# Side-chain replacements in an antibody Fv against an archaeal ParE toxin

The binder covers a largely helical surface, with adjoining strand and loop residues, on an archaeal ParE toxin of the type II toxin-antitoxin system parDE. All structures and binding outcomes here are computed predictions, with no measurements behind them.

Target sequence: MFALQLSRTAQRALDKLPPNIARKIFTHLEELKRDPYRPRPLVDIAPVAGSENMYRLRVGKLRVEYEVDEKINIIKLLKIFSKKRKSDYR

Starting design: VH: QVQLVQSGAEVKKPGSSVKVSCRASGGSFNNYAISWVRQAPGQGLEWMGGILPINGRTHYAQKFQGRVTITADASTSTAYMELSSLRSEDTAVYYCARALSKILSPRHFLPGALAYWGQGTLVTVSS VL: AIRMTQSPSSVSASVGDRVTITCRASQSVEILLAWYQQKPGKAPKLLIYSASYLQSGVPSRFSGSGSGTDFTLTISSLQPEDFATYYCQQSFYSEATFGPGTKVDIK

Modelled complex:
């Protein structure tokens, strides 16, 4: 099982979420820790184009970008952001 | 190894207060929520409240709001639960327990699953 | 506060029996439900977290399932050391809630 480590940016975003949304994120992150590579219920993920270690987890309208460091068994949460419009996607 | 060691049994009179301590060792104190859970004789488990030691944020069960105060002292890795205006119904074993998972957000109190438990402290309230 | 119920309140069973205990929440707790075992005079012991995940050191005869409001703890083949009281607990909300407990006794 992997441990979570939050960037300062991801931490600030998480802290600003409404409680009900934060609880949903926490539920998805708890499942992600078991296997950050395998898509499954609660783990709606895809690789980030152009990166071997970066992934994006979808939770409703929110996206969590993360990186896996297998050497120290850590999932690094890089940022948490919302999808507002299709033009906001990259 | 994570261990939680609680203060000893107490006998109290109705109307008084009790303060139970819970000293943690073998892990990071600040990074995990601490809960207090009681159990009256022959009864089930009752969650009373908890604290995030990293910032002192608390959440209390509605039943105990106004009578319970939970604090933490990071320098001694110790949590405290104080229950005031004691009644005979408050006779119980009081447990401290530490969450399994690390605090993800200190803004949002969540108790978590309780992986590590103290040995319990019997508080007897009688005249 | 979320109300939690458990069924049955008690069960008499023999060594080797399959025992099933259910837990129901008055509102969805998603998967944030834990199961505990408690023997007389001892602190509770965490068995299952996040509905279905086995805590370290817990025998594989214990399993959990469910999501939302309905959850099940199963002991596939009851052993002498499993006679105890079992509690569910939700941690989805800031105020945690335990179920009332299910006592598993020797028949």
């Amino acid at each position: 099982m992997f441990a979570l480590q939050l960037s300062r940016t991801a931490q600030r975003a998480l802290d600003k979420l409404p409680p009900n949304i934060a609880r949903k994120i926490f539920t998805h992150l708890e499942e992600l820790k078991r296997d950050p590579y395998r898509p499954r219920p609660l783990v709606d993920i895809a690789p980030v184009a152009g990166s071997e270690n970066m992934y994006r987890l979808r939770v409703g309208k929110l996206r969590v970008e993360y990186e896996v460091d297998e050497k120290i068994n850590i999932i690094k949460l890089l940022k948490i952001f919302s999808k507002k419009r299709k033009s906001d996607y990259r | 190894q994570v261990q939680l060691v609680q203060s000893g049994a107490e006998v109290k009179k109705p109307g008084s207060s009790v303060k139970v301590s819970c000293r943690a060792s073998g892990g990071s104190f600040n990074n995990y929520a601490i809960s207090w859970v009681r159990q009256a004789p022959g009864q089930g488990l009752e969650w009373m409240g908890g604290i995030l030691p990293i910032n002192g944020r608390t959440h209390y069960a509605q039943k105990f709001q106004g009578r319970v105060t939970i604090t933490a002292d990071a320098s001694t890795s110790t949590a405290y639960m104080e229950l005031s205006s004691l009644r005979s119904e408050d006779t119980a074993v009081y447990y401290c327990a530490r969450a399994l998972s690390k605090i993800l957000s200190p803004r949002h109190f969540l108790p978590g699953a309780l992986a590590y438990w103290g040995q319990g402290t019997l508080v007897t309230v009688s005249s | 506060a979320i109300r939690m119920t458990q069924s049955p309140s008690s069960v008499s069973a023999s060594v080797g029996d399959r025992v099933t205990i259910t837990c129901r929440a008055s509102q969805s707790v998603e998967i944030l439900l834990a199961w505990y075992q408690q023997k007389p005079g001892k602190a509770p012991k965490l068995l299952i977290y996040s509905a279905s995940y086995l805590q370290s050191g817990v025998p594989s005869r214990f399993s959990g399932s469910g999501s939302g409001t309905d959850f099940t703890l199963t002991i596939s083949s009851l052993q002498p050391e499993d006679f105890a009281t079992y509690y569910c607990q939700q941690s989805f909300y800031s105020e945690a809630t335990f179920g009332p407990g299910t006592k598993v006794d020797i028949k």

Numbering is sequential along each chain. Binder residues carry the prefix VH or VL, and all others belong to the target. Each step modifies the baseline, the best design so far.

## Step 1: VL F92L

VL F92, in CDR-L3, rests against target R23. Introducing VL F92L is predicted to lower binding. The variant cannot be placed reliably on the target, but leucine plausibly matches arginine's flat guanidinium group less well than a ring does. VL F92 stays.

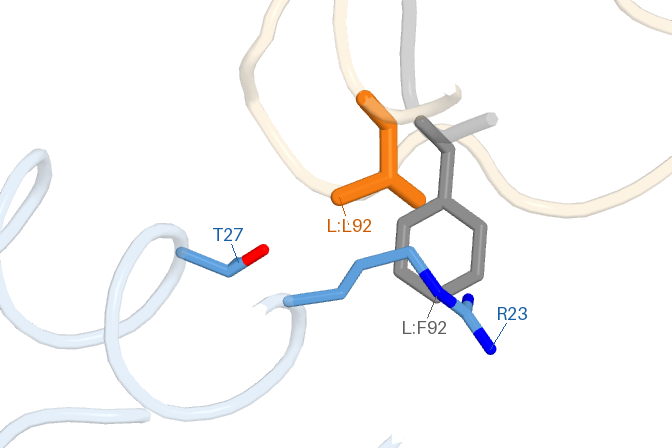
VL F92L near target R23 and T27, with the old side chain gray, the new one orange and target residues blue. In every panel, a dashed line is a polar contact in that particular model; some don't hold up in repeat predictions, and the text doesn't count them.

## Step 2: VL F92V

Valine replaces the same ring beside R23. Under VL F92V, computed affinity goes down sharply, and the baseline is unchanged. The binding geometry is again uncertain; a short, branched side chain probably covers even less of R23 than leucine does.

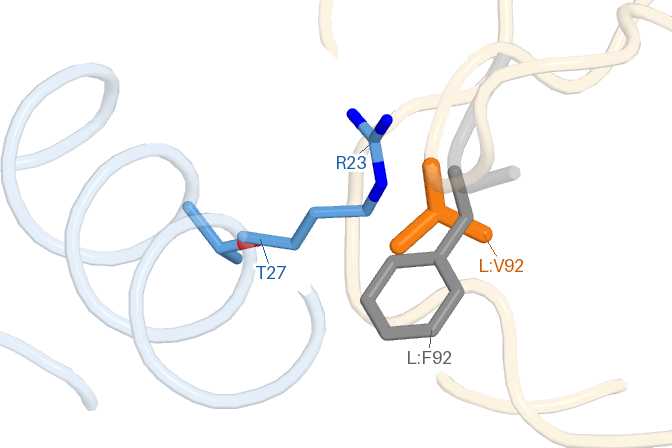
VL F92V with target R23 and T27.

## Step 3: VL L32M

VL L32, in CDR-L1, only grazes target T27. With VL L32M, the binder is expected to grip the target more tightly. Methionine settles against T27, although VL E30 loses its hydrogen bond to that residue. The longer, flexible side chain likely reaches the helix more easily. The replacement enters the baseline.

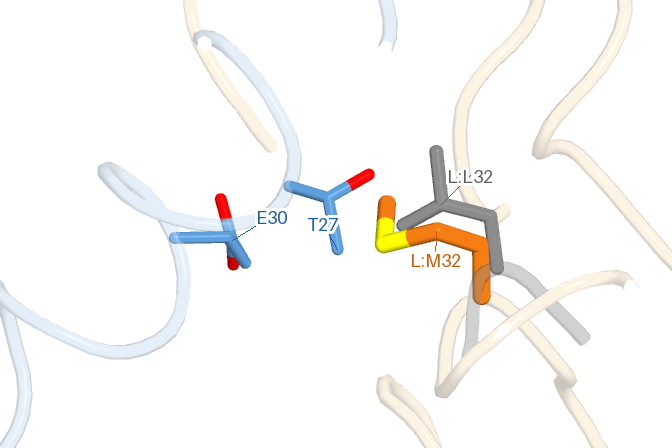
VL L32M with target T27 and E30.

## Step 4: VL I31R

VL I31 contacts target T27 and L42. When modelled, VL I31R hurts binding. Arginine keeps the L42 contact but loses T27, suggesting that a compact hydrophobic side chain fits here better than a long, charged one. Isoleucine is retained.

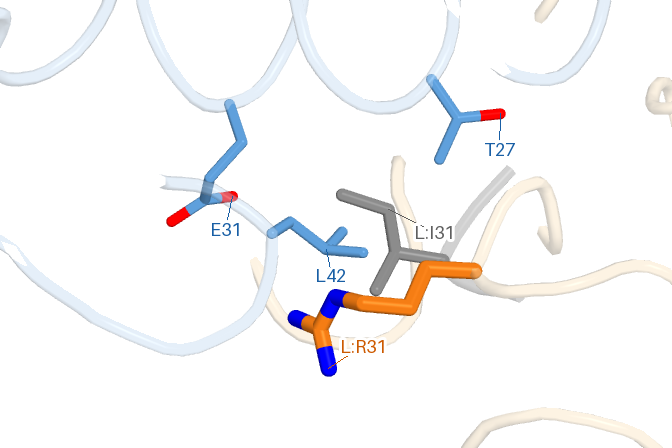
VL I31R with target T27, E31 and L42.

## Step 5: VH L104P

VH L104, in CDR-H3, lies against target L4 and F26 and makes a backbone hydrogen bond with Q11. Our model estimates that VH L104P greatly diminishes binding. Proline preserves the hydrogen bond and the F26 contact but no longer reaches L4. It probably underfills this hydrophobic patch and may also strain the loop. Leucine stays.

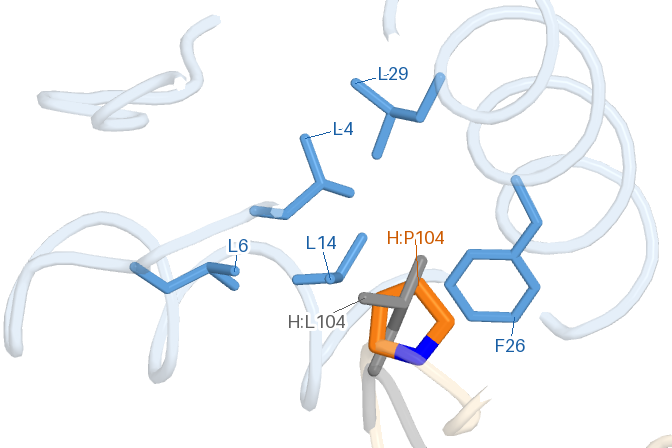
VH L104P with target L4, L6, L14, F26 and L29.

## Step 6: VH S105K and VH H108F

VH S105 touches target L14 and F26 and hydrogen-bonds to D15, while VH H108 touches A22 and F26 and hydrogen-bonds to the L17 backbone. With VH S105K and VH H108F present, the binder's predicted hold loosens greatly, and neither is kept.

No dependable structure emerges. Lysine may be too large for the serine's space, and phenylalanine cannot form histidine's side-chain hydrogen bond, but their effects cannot be separated.

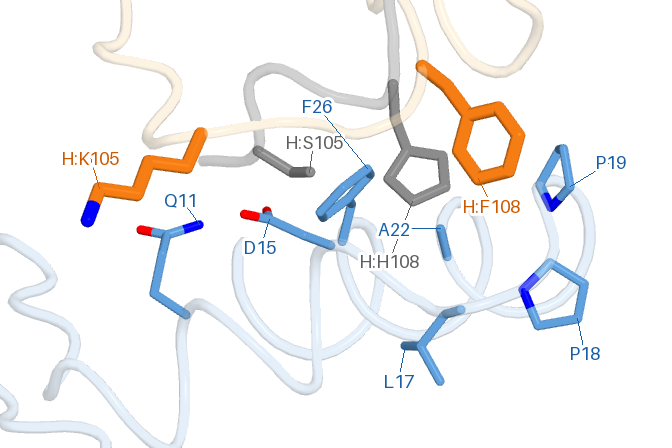
VH S105K and VH H108F, overlaid on the earlier design's pose, with target Q11, D15, L17, P18, P19, A22 and F26.

## Step 7: VH L110G

VH L110 sits against target R23 and F26. Introducing VH L110G is expected to lower binding steeply, so leucine remains. The variant's contacts are unresolved. Removing the side chain likely uncovers part of F26 and makes CDR-H3 more flexible.

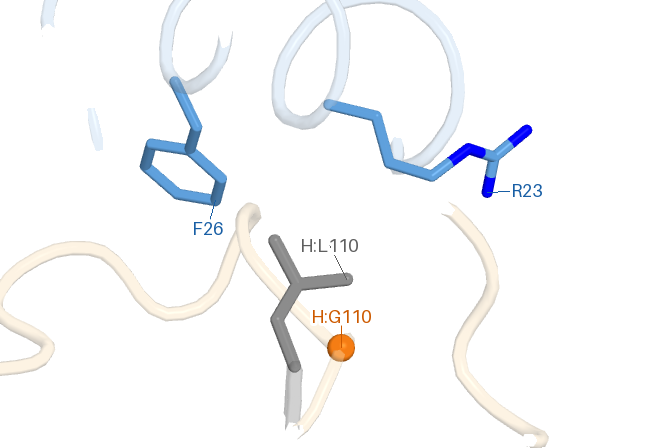
VH L110G, overlaid on the earlier design's pose, with target R23 and F26.

## Step 8: VL F92Y

This replacement adds a hydroxyl to the ring that meets R23. Under VL F92Y, predicted affinity goes up, and tyrosine joins the baseline. It touches R23 just as phenylalanine does, so the contacts do not explain the gain. A ring with a polar tip may better suit this charged surface.

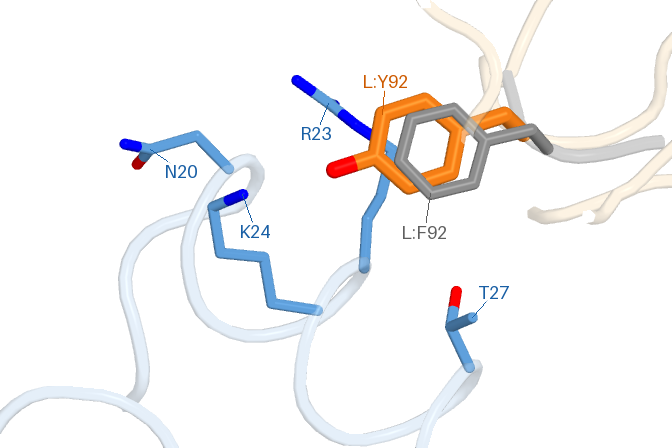
VL F92Y with target N20, R23, K24 and T27.

## Step 9: VH P106L and VH R107I

VH P106 only brushes target Q11 and D15, and VH R107 leans on D15. With VH P106L and VH R107I, the modelled binder binds more tightly. Both are carried forward.

VH L106 packs against Q11 and makes a backbone hydrogen bond with D15, while VH I107 maintains contact with D15. Elsewhere, VH S101 gains a hydrogen bond to K33 and VH H108 gains contact with D15 and P19, whereas VH L110 leaves R23 and VL M32 leaves T27. Replacing proline frees a backbone NH and may let the loop resettle, though this step isolates neither replacement.

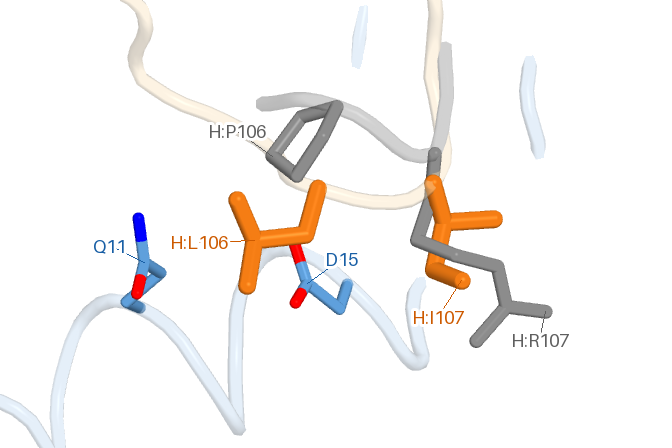
VH P106L and VH R107I with target Q11 and D15.

## Step 10: VL A51V and VL Y53S

In CDR-L2, VL A51 has no persistent target contact, and VL Y53 lies against M1 and R34. Evaluated together, VL A51V and VL Y53S help predicted binding, and both enter the baseline. VL S53 hydrogen-bonds to R34, while VL V51 still makes no lasting contact. A small polar residue may suit R34, but an indirect effect of valine on the loop is also possible.

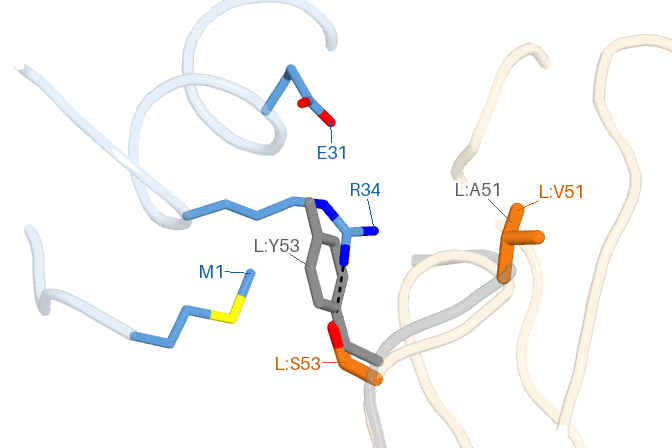
VL A51V and VL Y53S with target M1, E31 and R34.

## Step 11: VL E30Y

VL E30 rests on target T27. Our model estimates that VL E30Y leaves binding about the same. Tyrosine also rests on T27, which suggests that this contact does not need a negative charge. The baseline keeps glutamate.

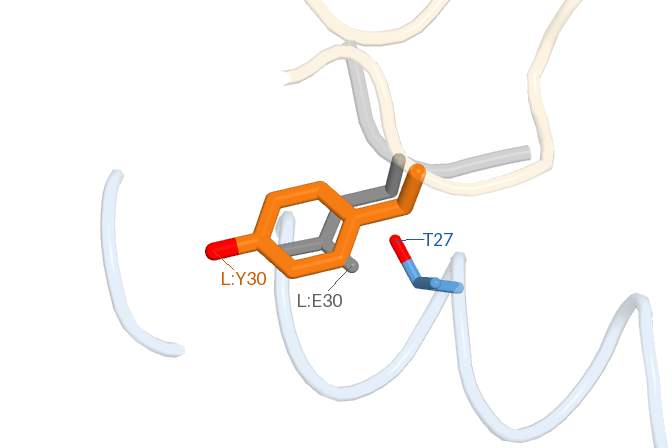
VL E30Y with target T27.

## Step 12: VH L104I and VL E30F

VH L104 now touches target L4, L6 and F26 and retains its backbone hydrogen bond with Q11; VL E30 touches T27. With VH L104I and VL E30F present, the binder's hold is expected to stay roughly level.

Isoleucine adds L14 to the hydrophobic contacts but loses the Q11 bond, and phenylalanine remains on T27. Both replacements may be tolerated, or their effects may cancel. Neither is adopted.

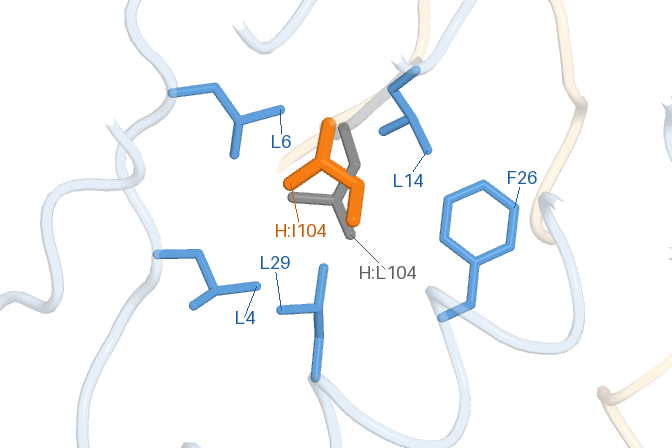
VH L104I with target L4, L6, L14, F26 and L29.

## Step 13: VL S50K and VL Y92F

VL S50 touches and hydrogen-bonds to target E30 and makes a backbone hydrogen bond with R34; VL Y92 lies on R23. Introducing VL S50K and VL Y92F is predicted to lower binding, and the baseline stands.

Lysine forms a salt bridge with target E30 and bonds to its backbone, but brings positive charge close to K33 and R34. VL I31 also loses contact with target E30, while VL F92 stays on R23. Repulsion may offset the salt bridge, although undoing step 8 could itself explain the loss.

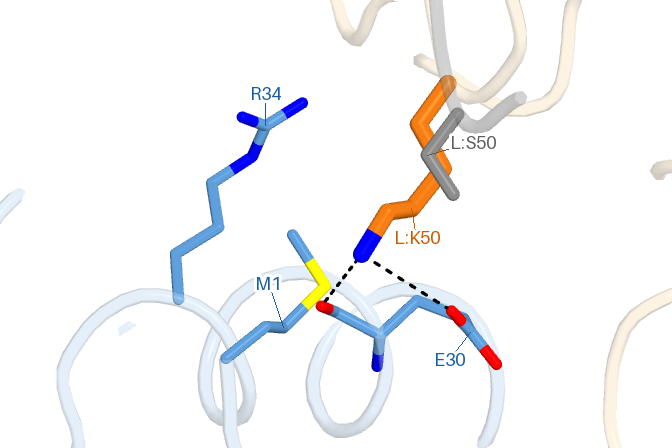
VL S50K with target M1, E30 and R34.

## Step 14: VH L106P

VH L106 contacts Q11 and makes a backbone hydrogen bond with D15. Under VH L106P, computed affinity goes down, so leucine is retained. Proline touches D15 but loses both of those interactions. VH S105 also parts from L14 and F26, and VH H108 from D15. Because VH I107 is unchanged, this reversal isolates a benefit of leucine over proline, probably in part through its free backbone NH.

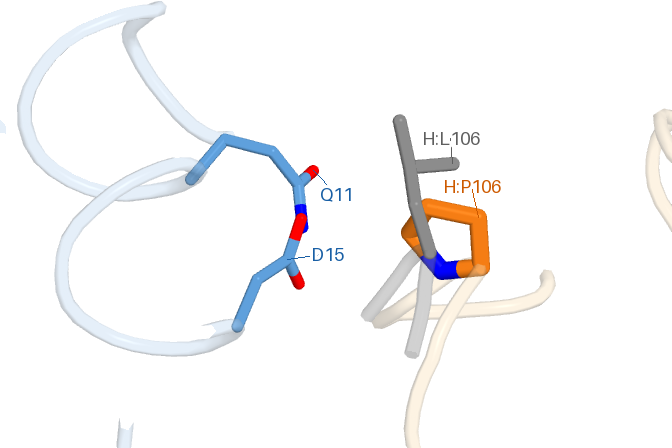
VH L106P with target Q11 and D15.

## Step 15: VH I107V and VL S50D

VH I107 lies against D15, and VL S50 engages target E30 and R34. With VH I107V and VL S50D, the binder is predicted to bind more loosely, and neither is kept.

Valine still touches D15, though VH H108 no longer does. Aspartate keeps the backbone bond with R34 but loses the hydrogen bond to target E30 and places a like charge beside it. Repulsion is a plausible cause, but the smaller valine may contribute.

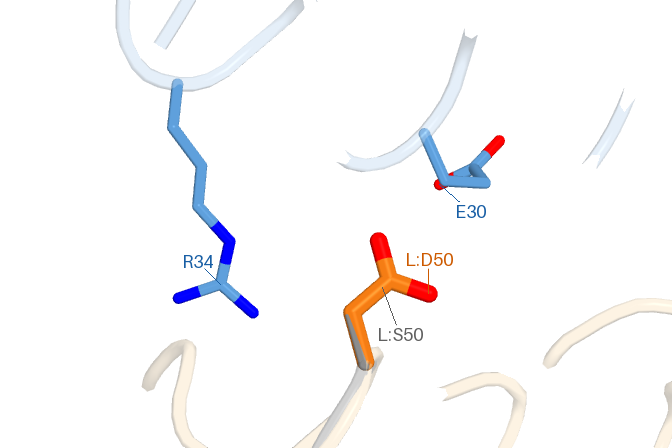
VL S50D with target E30 and R34.

## The final design

The best design is the baseline from step 10, carrying VH P106L, VH R107I, VL L32M, VL A51V, VL Y53S and VL F92Y. Its predicted binding is far better than that of the starting design, and its interface is modelled with confidence.

Final sequence: VH: QVQLVQSGAEVKKPGSSVKVSCRASGGSFNNYAISWVRQAPGQGLEWMGGILPINGRTHYAQKFQGRVTITADASTSTAYMELSSLRSEDTAVYYCARALSKILSLIHFLPGALAYWGQGTLVTVSS VL: AIRMTQSPSSVSASVGDRVTITCRASQSVEIMLAWYQQKPGKAPKLLIYSVSSLQSGVPSRFSGSGSGTDFTLTISSLQPEDFATYYCQQSYYSEATFGPGTKVDIK

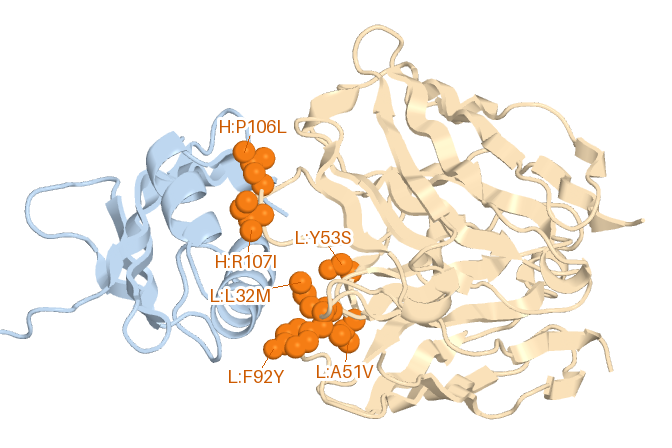
The whole final complex, with the target pale blue, the binder pale orange and side chains that differ from the start as orange spheres.

## What this target wants from a binder

The predictions favor a CDR-H3 that covers the hydrophobic patch around target F26, with large aliphatic side chains at VH 104 and VH 110. Along its polar rim, they favor VH S105 and VH H108 as a pair, bonded to D15 and the L17 backbone, and VH L106 against Q11.

On the light chain, they favor an aromatic ring at VL 92 against R23, preferably tyrosine, with isoleucine at VL 31 and methionine at VL 32. Serines at VL 50 and VL 53 appear to suit the mixed charges of target E30 and R34, though neither position is tested alone. VL 30 accepts glutamate or tyrosine.

The predictions argue against proline at VH 104 or VH 106, glycine at VH 110, leucine or valine at VL 92 and arginine at VL 31. Less certainly, they also disfavor a charge of either sign at VL 50.